A methionine on the last strand of the target, a bacterial PaaI family thioesterase, offers its flexible, nonpolar side chain to a 63-residue helical minibinder. Around it lie other strand residues, several arginines and the tail of the target chain. All structures and binding outcomes described here come from computation, not from experiment.

The target sequence is: MSDQTQTRPALVPLDTVRKISGLALLQGMMAGDYPPPPMAETLDFHLHSVAHGRVVFQGRLAGRFYNPLGTVHGGYSATLLDSAMACAVHSTLAPGEIYTTMEFKVQLVRALTEELGSVLATGSVLHRGRRSATAEANLTSEDGKLFAHGTTTCMIMPITQ

The starting binder sequence is: SEYERRSAANRARIAELFPRLSPEDQESFRRKYSAFSIVAGDNPELIASADKFMVELAEDELQ

The predicted pose of the binder on its target:
């Protein structure tokens, strides 16, 4: 048996969260300075672009993500939309702030199959207040055809000193 | 620990403040507290942060 059964996902330390902005952390993830979210490895999606209040993930479609009837499971689409929206909010955080998702909603518009190849989940902050944020995301083909849409409400708090 | 002492004090304060909130504000408060508790898990520093934040939220609602 190999050592692979002992692998633990790498995570961003809380001390780093205290020291840098959310945007800088996400930029560092893209640059390879910080580990990506472990879910992204499992579901084969990655940060495609990062800006303040706007984050794009690219997902690579595969048959292993199918529901029993041969289309990409709605949960895959929901995970990409949730990730894009949450990271869009994350990109607005000051050093020492964290967020949590209160709720998100997904509407599935078109079925996905692996023949499409890849998708983009584009998350955008609609409003960032002192203690909360709202965002939306679209899941599209690279040429812009809409497959799913999501909305989210997040809460934001500072880490205690 | 220091974080555990802060949490105990803040939770006692929450117990004083929570009954004074309107029923609508109590429901909103519970949802927010639950969301932050999920993120905090068993990390004492994050638990203390959530407890302090919820005290401040309740105090702001009662102004």
């Amino acid at each position: 048996m190999s050592d692979q059964t002992q692998t633990r996902p790498a995570l961003v330390p809380l001390d780093t969260v205290r020291k840098i902005s959310g945007l800088a952390l996400l930029q560092g993830m893209m640059a390879g300075d910080y580990p990506p979210p472990p879910m992204a490895e499992t579901l084969d999606f990655h940060l495609h672009s990062v800006a303040h209040g706007r984050v794009v993930f690219q997902g690579r479609l595969a048959g292993r993500f199918y529901n029993p009837l041969g289309t990409v499971h709605g949960g895959y689409s929901a995970t990409l939309l949730d990730s894009a929206m949450a990271c869009a909010v994350h990109s607005t955080l000051a050093p020492g702030e964290i967020y949590t998702t209160m709720e998100f909603k997904v509407q599935l518009v078109r079925a996905l199959t692996e023949e499409l190849g890849s998708v983009l989940a584009t998350g955008s902050v609609l409003h960032r207040g002192r203690r909360s944020a709202t965002a939306e995301a679209n899941l599209t083909s690279e040429d812009g055809k809409l497959f799913a849409h999501g909305t989210t409400t997040c809460m934001i708090m500072p880490i205690t000193q | 620990s220091e974080y555990e002492r802060r949490s105990a004090a803040n939770r006692a304060r929450i117990a004083e403040l929570f009954p004074r909130l309107s029923p609508e504000d109590q429901e909103s408060f519970r949802r927010k507290y639950s969301a932050f508790s999920i993120v905090a898990g068993d990390n004492p520093e994050l638990i203390a942060s959530a407890d302090k934040f919820m005290v401040e939220l309740a105090e702001d609602e009662l102004q």

That methionine, Met157, initially touches Phe36 on the binder's second helix and Ala50 and Phe53 on its third. Binder residues Arg31, Glu45 and Asp60 form salt bridges with the target's Glu103, Arg18 and Arg131, respectively. Each variant makes one change to the baseline, meaning the best binder so far, and is compared with it. Residues numbered above 63 always belong to the target.

F53Q, on the third helix, ranks far better than the starting design. Phenylalanine rests against the target's Arg131 and Met157, whereas glutamine hydrogen-bonds to Arg131 and touches Pro158. The binder's second helix also adjusts: Val39 gains Ile98 and Met157, while Ala35 and Phe36 lose contact with Thr100. A polar amide probably suits this spot beside an arginine better than an aromatic ring does, though the wider rearrangement may contribute. This variant becomes the baseline.

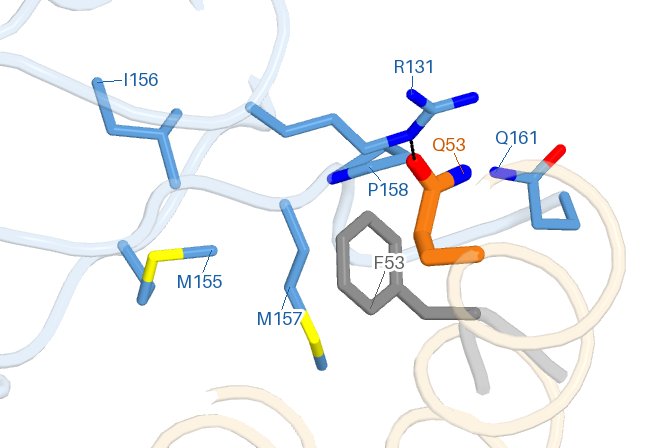
Close-up of F53Q with target residues Arg131, Met157 and Pro158, showing the old side chain in gray, the new one in orange and the target's residues in blue. These views use one predicted model apiece and draw its polar contacts as dashes; the text counts only contacts that most of the models share.

N43S, in the loop before the third helix, is a much poorer predicted binder. The asparagine only grazes the target's Leu14, and the serine variant cannot be placed on the target with confidence. So slight a contact does not explain the result; asparagine may instead help shape the loop.

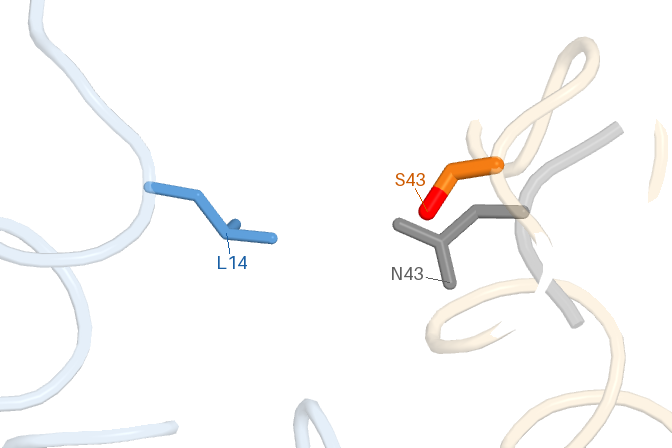
The N43S change beside the target's Leu14.

E45R reverses a charge on the third helix, and the predicted effect is strongly negative. Glutamate forms a salt bridge with the target's Arg18. Arginine still touches Ile159 and hydrogen-bonds to the Thr160 backbone, but it brings a positive charge close to Arg18. Trading attraction for repulsion likely outweighs the contacts that the binder's first helix gains with the target's tail.

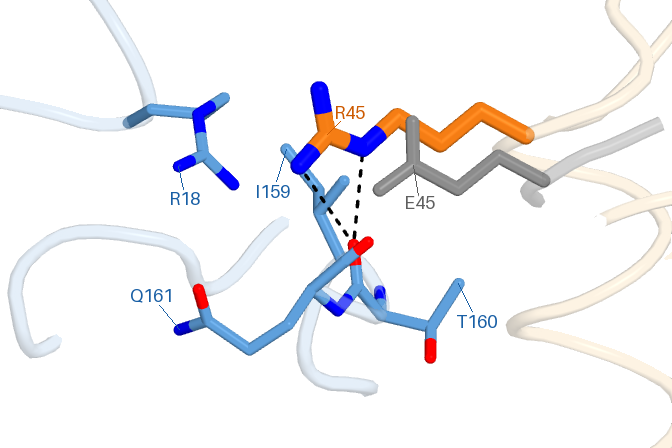
E45R with the target's Arg18, Ile159 and Thr160.

A35P, on the second helix, ranks far worse. Alanine sits against the target's Met102 and Met155, while the proline variant has no reliable bound arrangement. Proline lacks the backbone hydrogen that helical bonding needs, so it may distort this stretch of the binder.

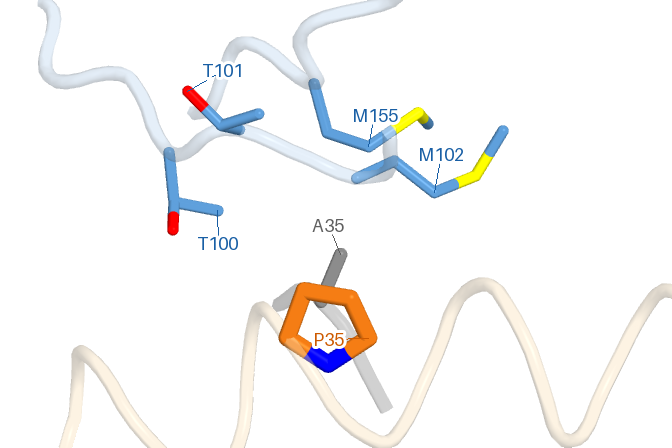
A35P near target residues Thr100, Met102 and Met155.

S49D, on the third helix, is expected to reduce affinity sharply. Serine hydrogen-bonds to the backbone of the target's Pro158. Aspartate instead bonds to Thr160 and touches Ile159, while the binder's Val39 and Leu46 lose Met157. A hydroxyl can donate a hydrogen bond to a backbone carbonyl and a carboxylate cannot, which may explain the shift.

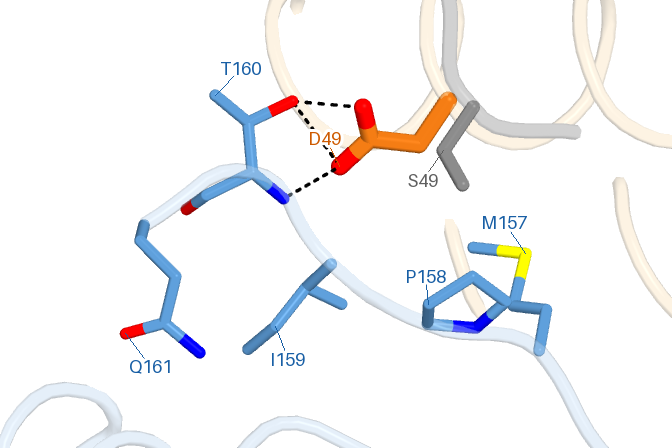
S49D alongside the target segment from Met157 to Gln161.

With L46F, on the same helix, the design ranks far worse. Leucine nestles among the target's Ile98, Met157 and Ile159. Phenylalanine keeps both isoleucines but exchanges Met157 for the target's Leu14. Both side chains are hydrophobic, so shape is the likely difference: the branched leucine seems to fit where the flat ring does not.

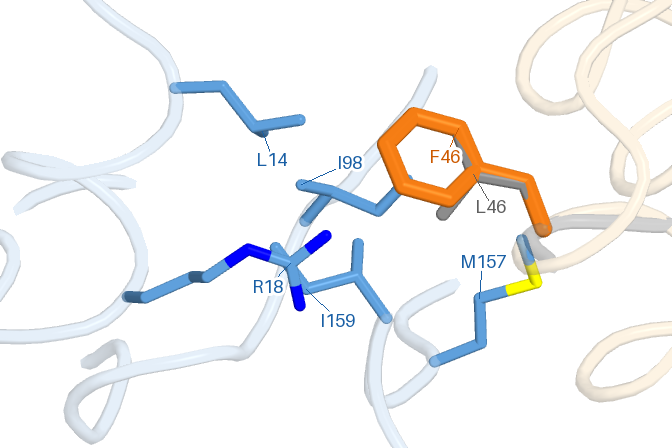
L46F among the target's Leu14, Ile98, Met157 and Ile159.

F36L, on the second helix, is a better predicted binder. Leucine retains phenylalanine's contacts with the target's Met155 and Met157 and gives up Ile156. Elsewhere, the binder's Ser49 gains a contact with Met157 and a hydrogen bond to Gln161, and its Gln53 now leans on Arg131 without bonding to it. The smaller side chain may let the binder settle more comfortably, even though its Ala35 and Val39 each lose a methionine contact. The baseline now carries F53Q+F36L.

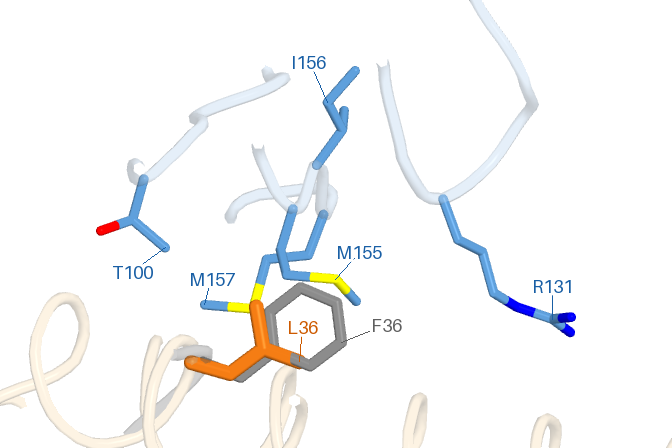
F36L facing target residues Met155, Ile156 and Met157.

Q53F restores the original residue at this position and ranks far worse. In the current baseline, glutamine touches the target's Arg131 and Met157 and hydrogen-bonds to Gln161 and the Ile156 backbone. Phenylalanine keeps the packing and adds Met155, but forms neither bond, and the binder's Ser49 loses its bond to Pro158. Polar contacts appear to matter more here than extra nonpolar surface.

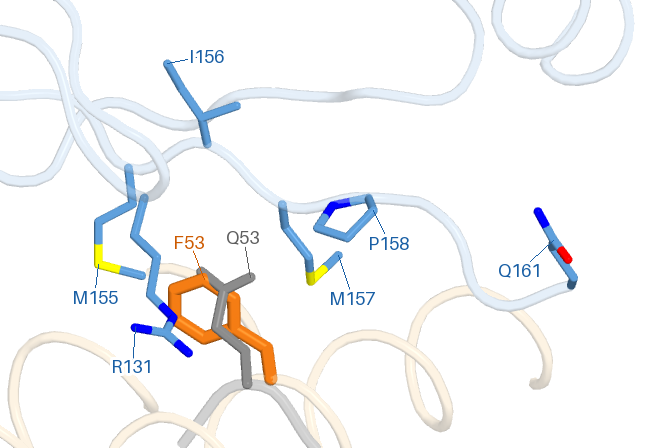
Q53F with the target's Arg131, Met155, Ile156, Met157 and Gln161.

For L46P, the predicted effect is strongly negative. Leucine spans the target's Ile98, Met157 and Ile159, whereas the proline variant finds no convincing placement. Proline probably cannot cover that hydrophobic patch, and it may also disturb the beginning of the third helix.

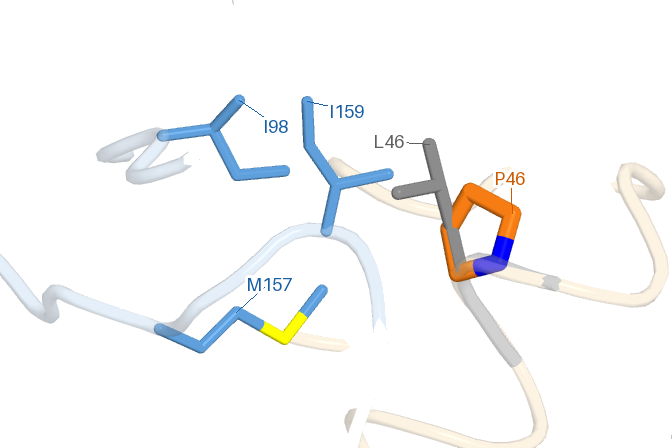
L46P laid onto the baseline's pose, with target residues Ile98, Met157 and Ile159.

E45D shortens an acidic side chain by one carbon and gives a much poorer predicted binder. The salt bridge to the target's Arg18 survives, but glutamate's packing against Ile159 and Thr160 disappears, along with its hydrogen bond to Thr160. The binder's Ser49 and Gln53 also lose bonds to Gln161. Taken with E45R, this suggests that the position needs both negative charge and reach.

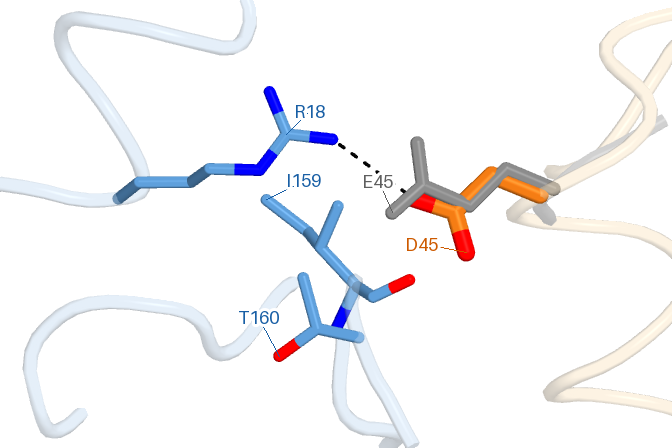
E45D next to the target's Arg18, Ile159 and Thr160.

E56W, farther along the third helix, ranks worse. Glutamate pairs with both Arg130 and Arg131 of the target. Tryptophan lies against Arg131 and Gln161 instead, and the salt bridge from the binder's Asp60 to Arg131 goes too. The ring's new contacts seem not to repay the lost charge pairing.

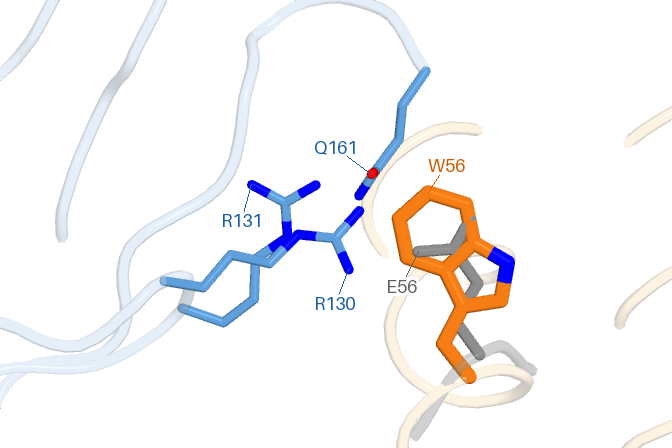
E56W with target residues Arg130, Arg131 and Gln161.

V39A, on the second helix, ranks about the same. Valine touches the target's Ile98 and Thr100, while alanine reaches only Thr100. The Ile98 contact therefore looks dispensable, perhaps because the binder's Leu46 also covers that residue. The baseline keeps valine.

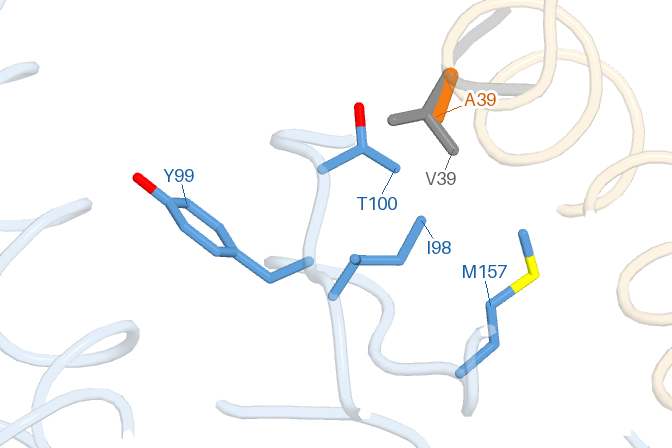
V39A opposite the target's Ile98 and Thr100.

Q53L is expected to reduce affinity. Leucine preserves the packing with the target's Arg131 and Met157 but cannot reproduce glutamine's hydrogen bonds to Ile156 and Gln161. The setback is smaller than with phenylalanine, which suggests that losing the amide is costly and that a bulky ring adds to the cost.

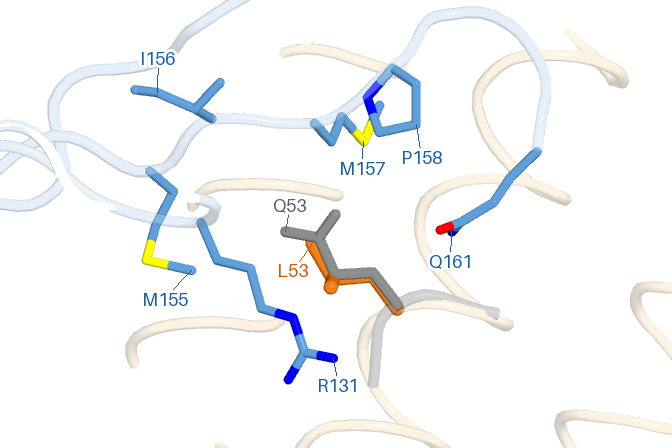
Q53L amid the target's Arg131, Ile156, Met157 and Gln161.

A35F puts an aromatic ring on the second helix and ranks far worse. Alanine touches the target's Met102 in this baseline; with phenylalanine, the binder's position becomes uncertain. There may be too little room between helix and target. Together with A35P, this points to a small residue that suits a helix.

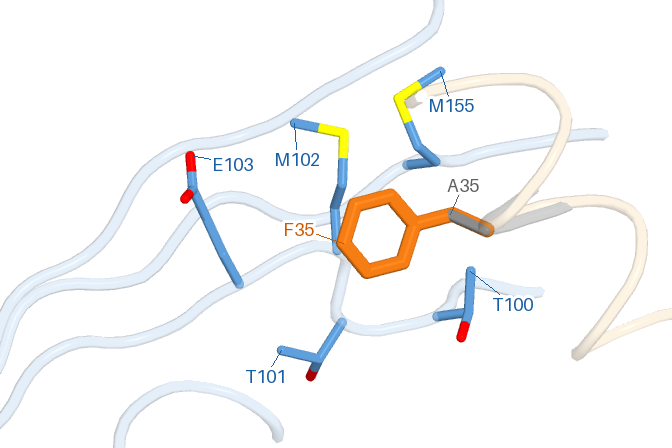
A35F overlaid on the baseline's pose, with the target's Thr100, Met102 and Met155.

The predicted effect of S49Y is strongly negative. Serine now touches the target's Met157 and Thr160 and hydrogen-bonds to the Pro158 backbone and to Gln161. The tyrosine variant yields no dependable model of the complex. Tyrosine has a hydroxyl too, but carries it at the far end of a large ring, probably too far out to make the same bonds.

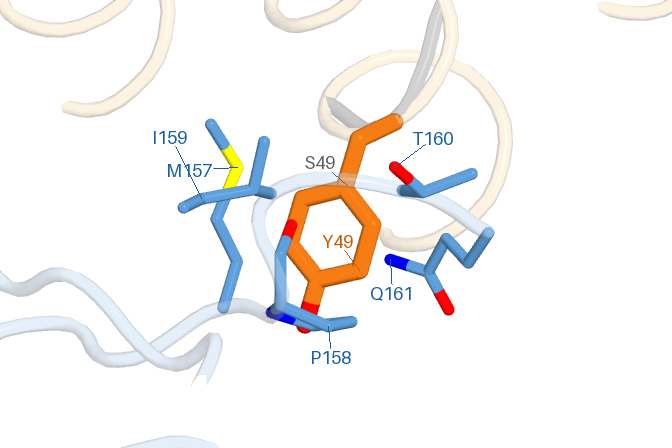
S49Y superimposed on the baseline's pose, beside target residues Met157 to Gln161.

A50M, on the third helix, leaves predicted binding essentially unchanged. Alanine and methionine both contact only the target's Met157, and in the variant the binder's Ser49 no longer touches that residue. The longer side chain seems tolerated but finds no new partner, so alanine stays.

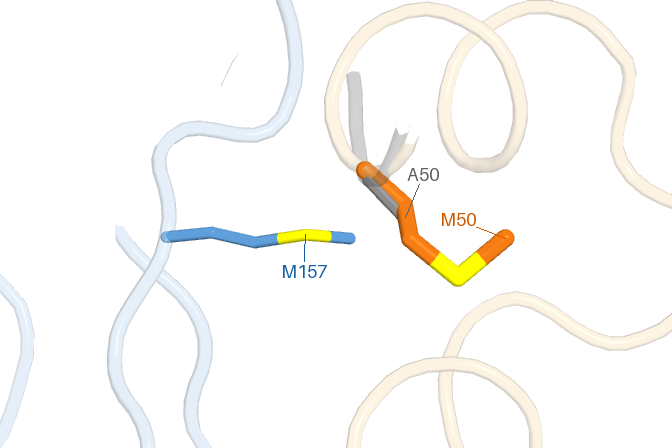
A50M against the target's Met157.

The best design overall is F53Q+F36L, which ranks far better than the start and has a confidently predicted interface. Its sequence is: SEYERRSAANRARIAELFPRLSPEDQESFRRKYSALSIVAGDNPELIASADKQMVELAEDELQ

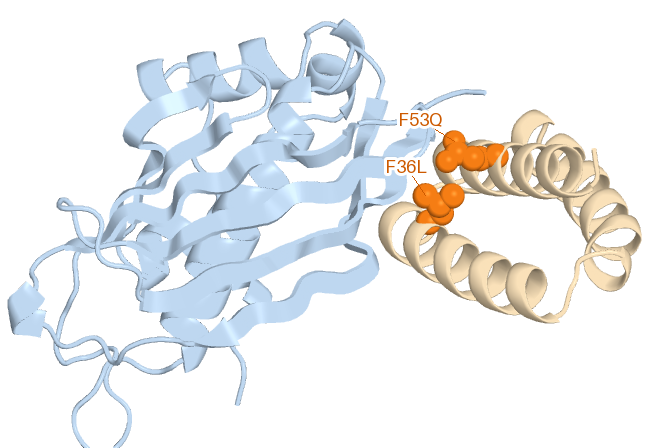
The whole final complex, with the target in pale blue, the binder in pale orange and the side chains that differ from the start as orange spheres.

For this target, the predictions favor a compact hydrophobic center: binder residue Leu36 against Met155 and Met157, Leu46 against Ile98, Met157 and Ile159, and a small Ala35 beside Met102. Next to it, they favor neutral hydrogen-bonding side chains, with the binder's Ser49 and Gln53 engaging the backbone of the target's last strand and Gln161. Acidic binder residues meet the target's arginines: Glu45 reaches both Arg18 and the tail, and Glu56 pairs with Arg130 and Arg131. The salt bridges from the binder's Arg31 and Asp60 persist, though no variant changes those residues.

Binder positions 39 and 50 look more forgiving, accepting alanine and methionine respectively. The predictions disfavor aromatic rings at binder positions 35, 36, 46, 49, 53 and 56, proline at 35 or 46, aspartate at 49, leucine at 53, a shorter or positive side chain at 45, and serine in place of the loop's Asn43.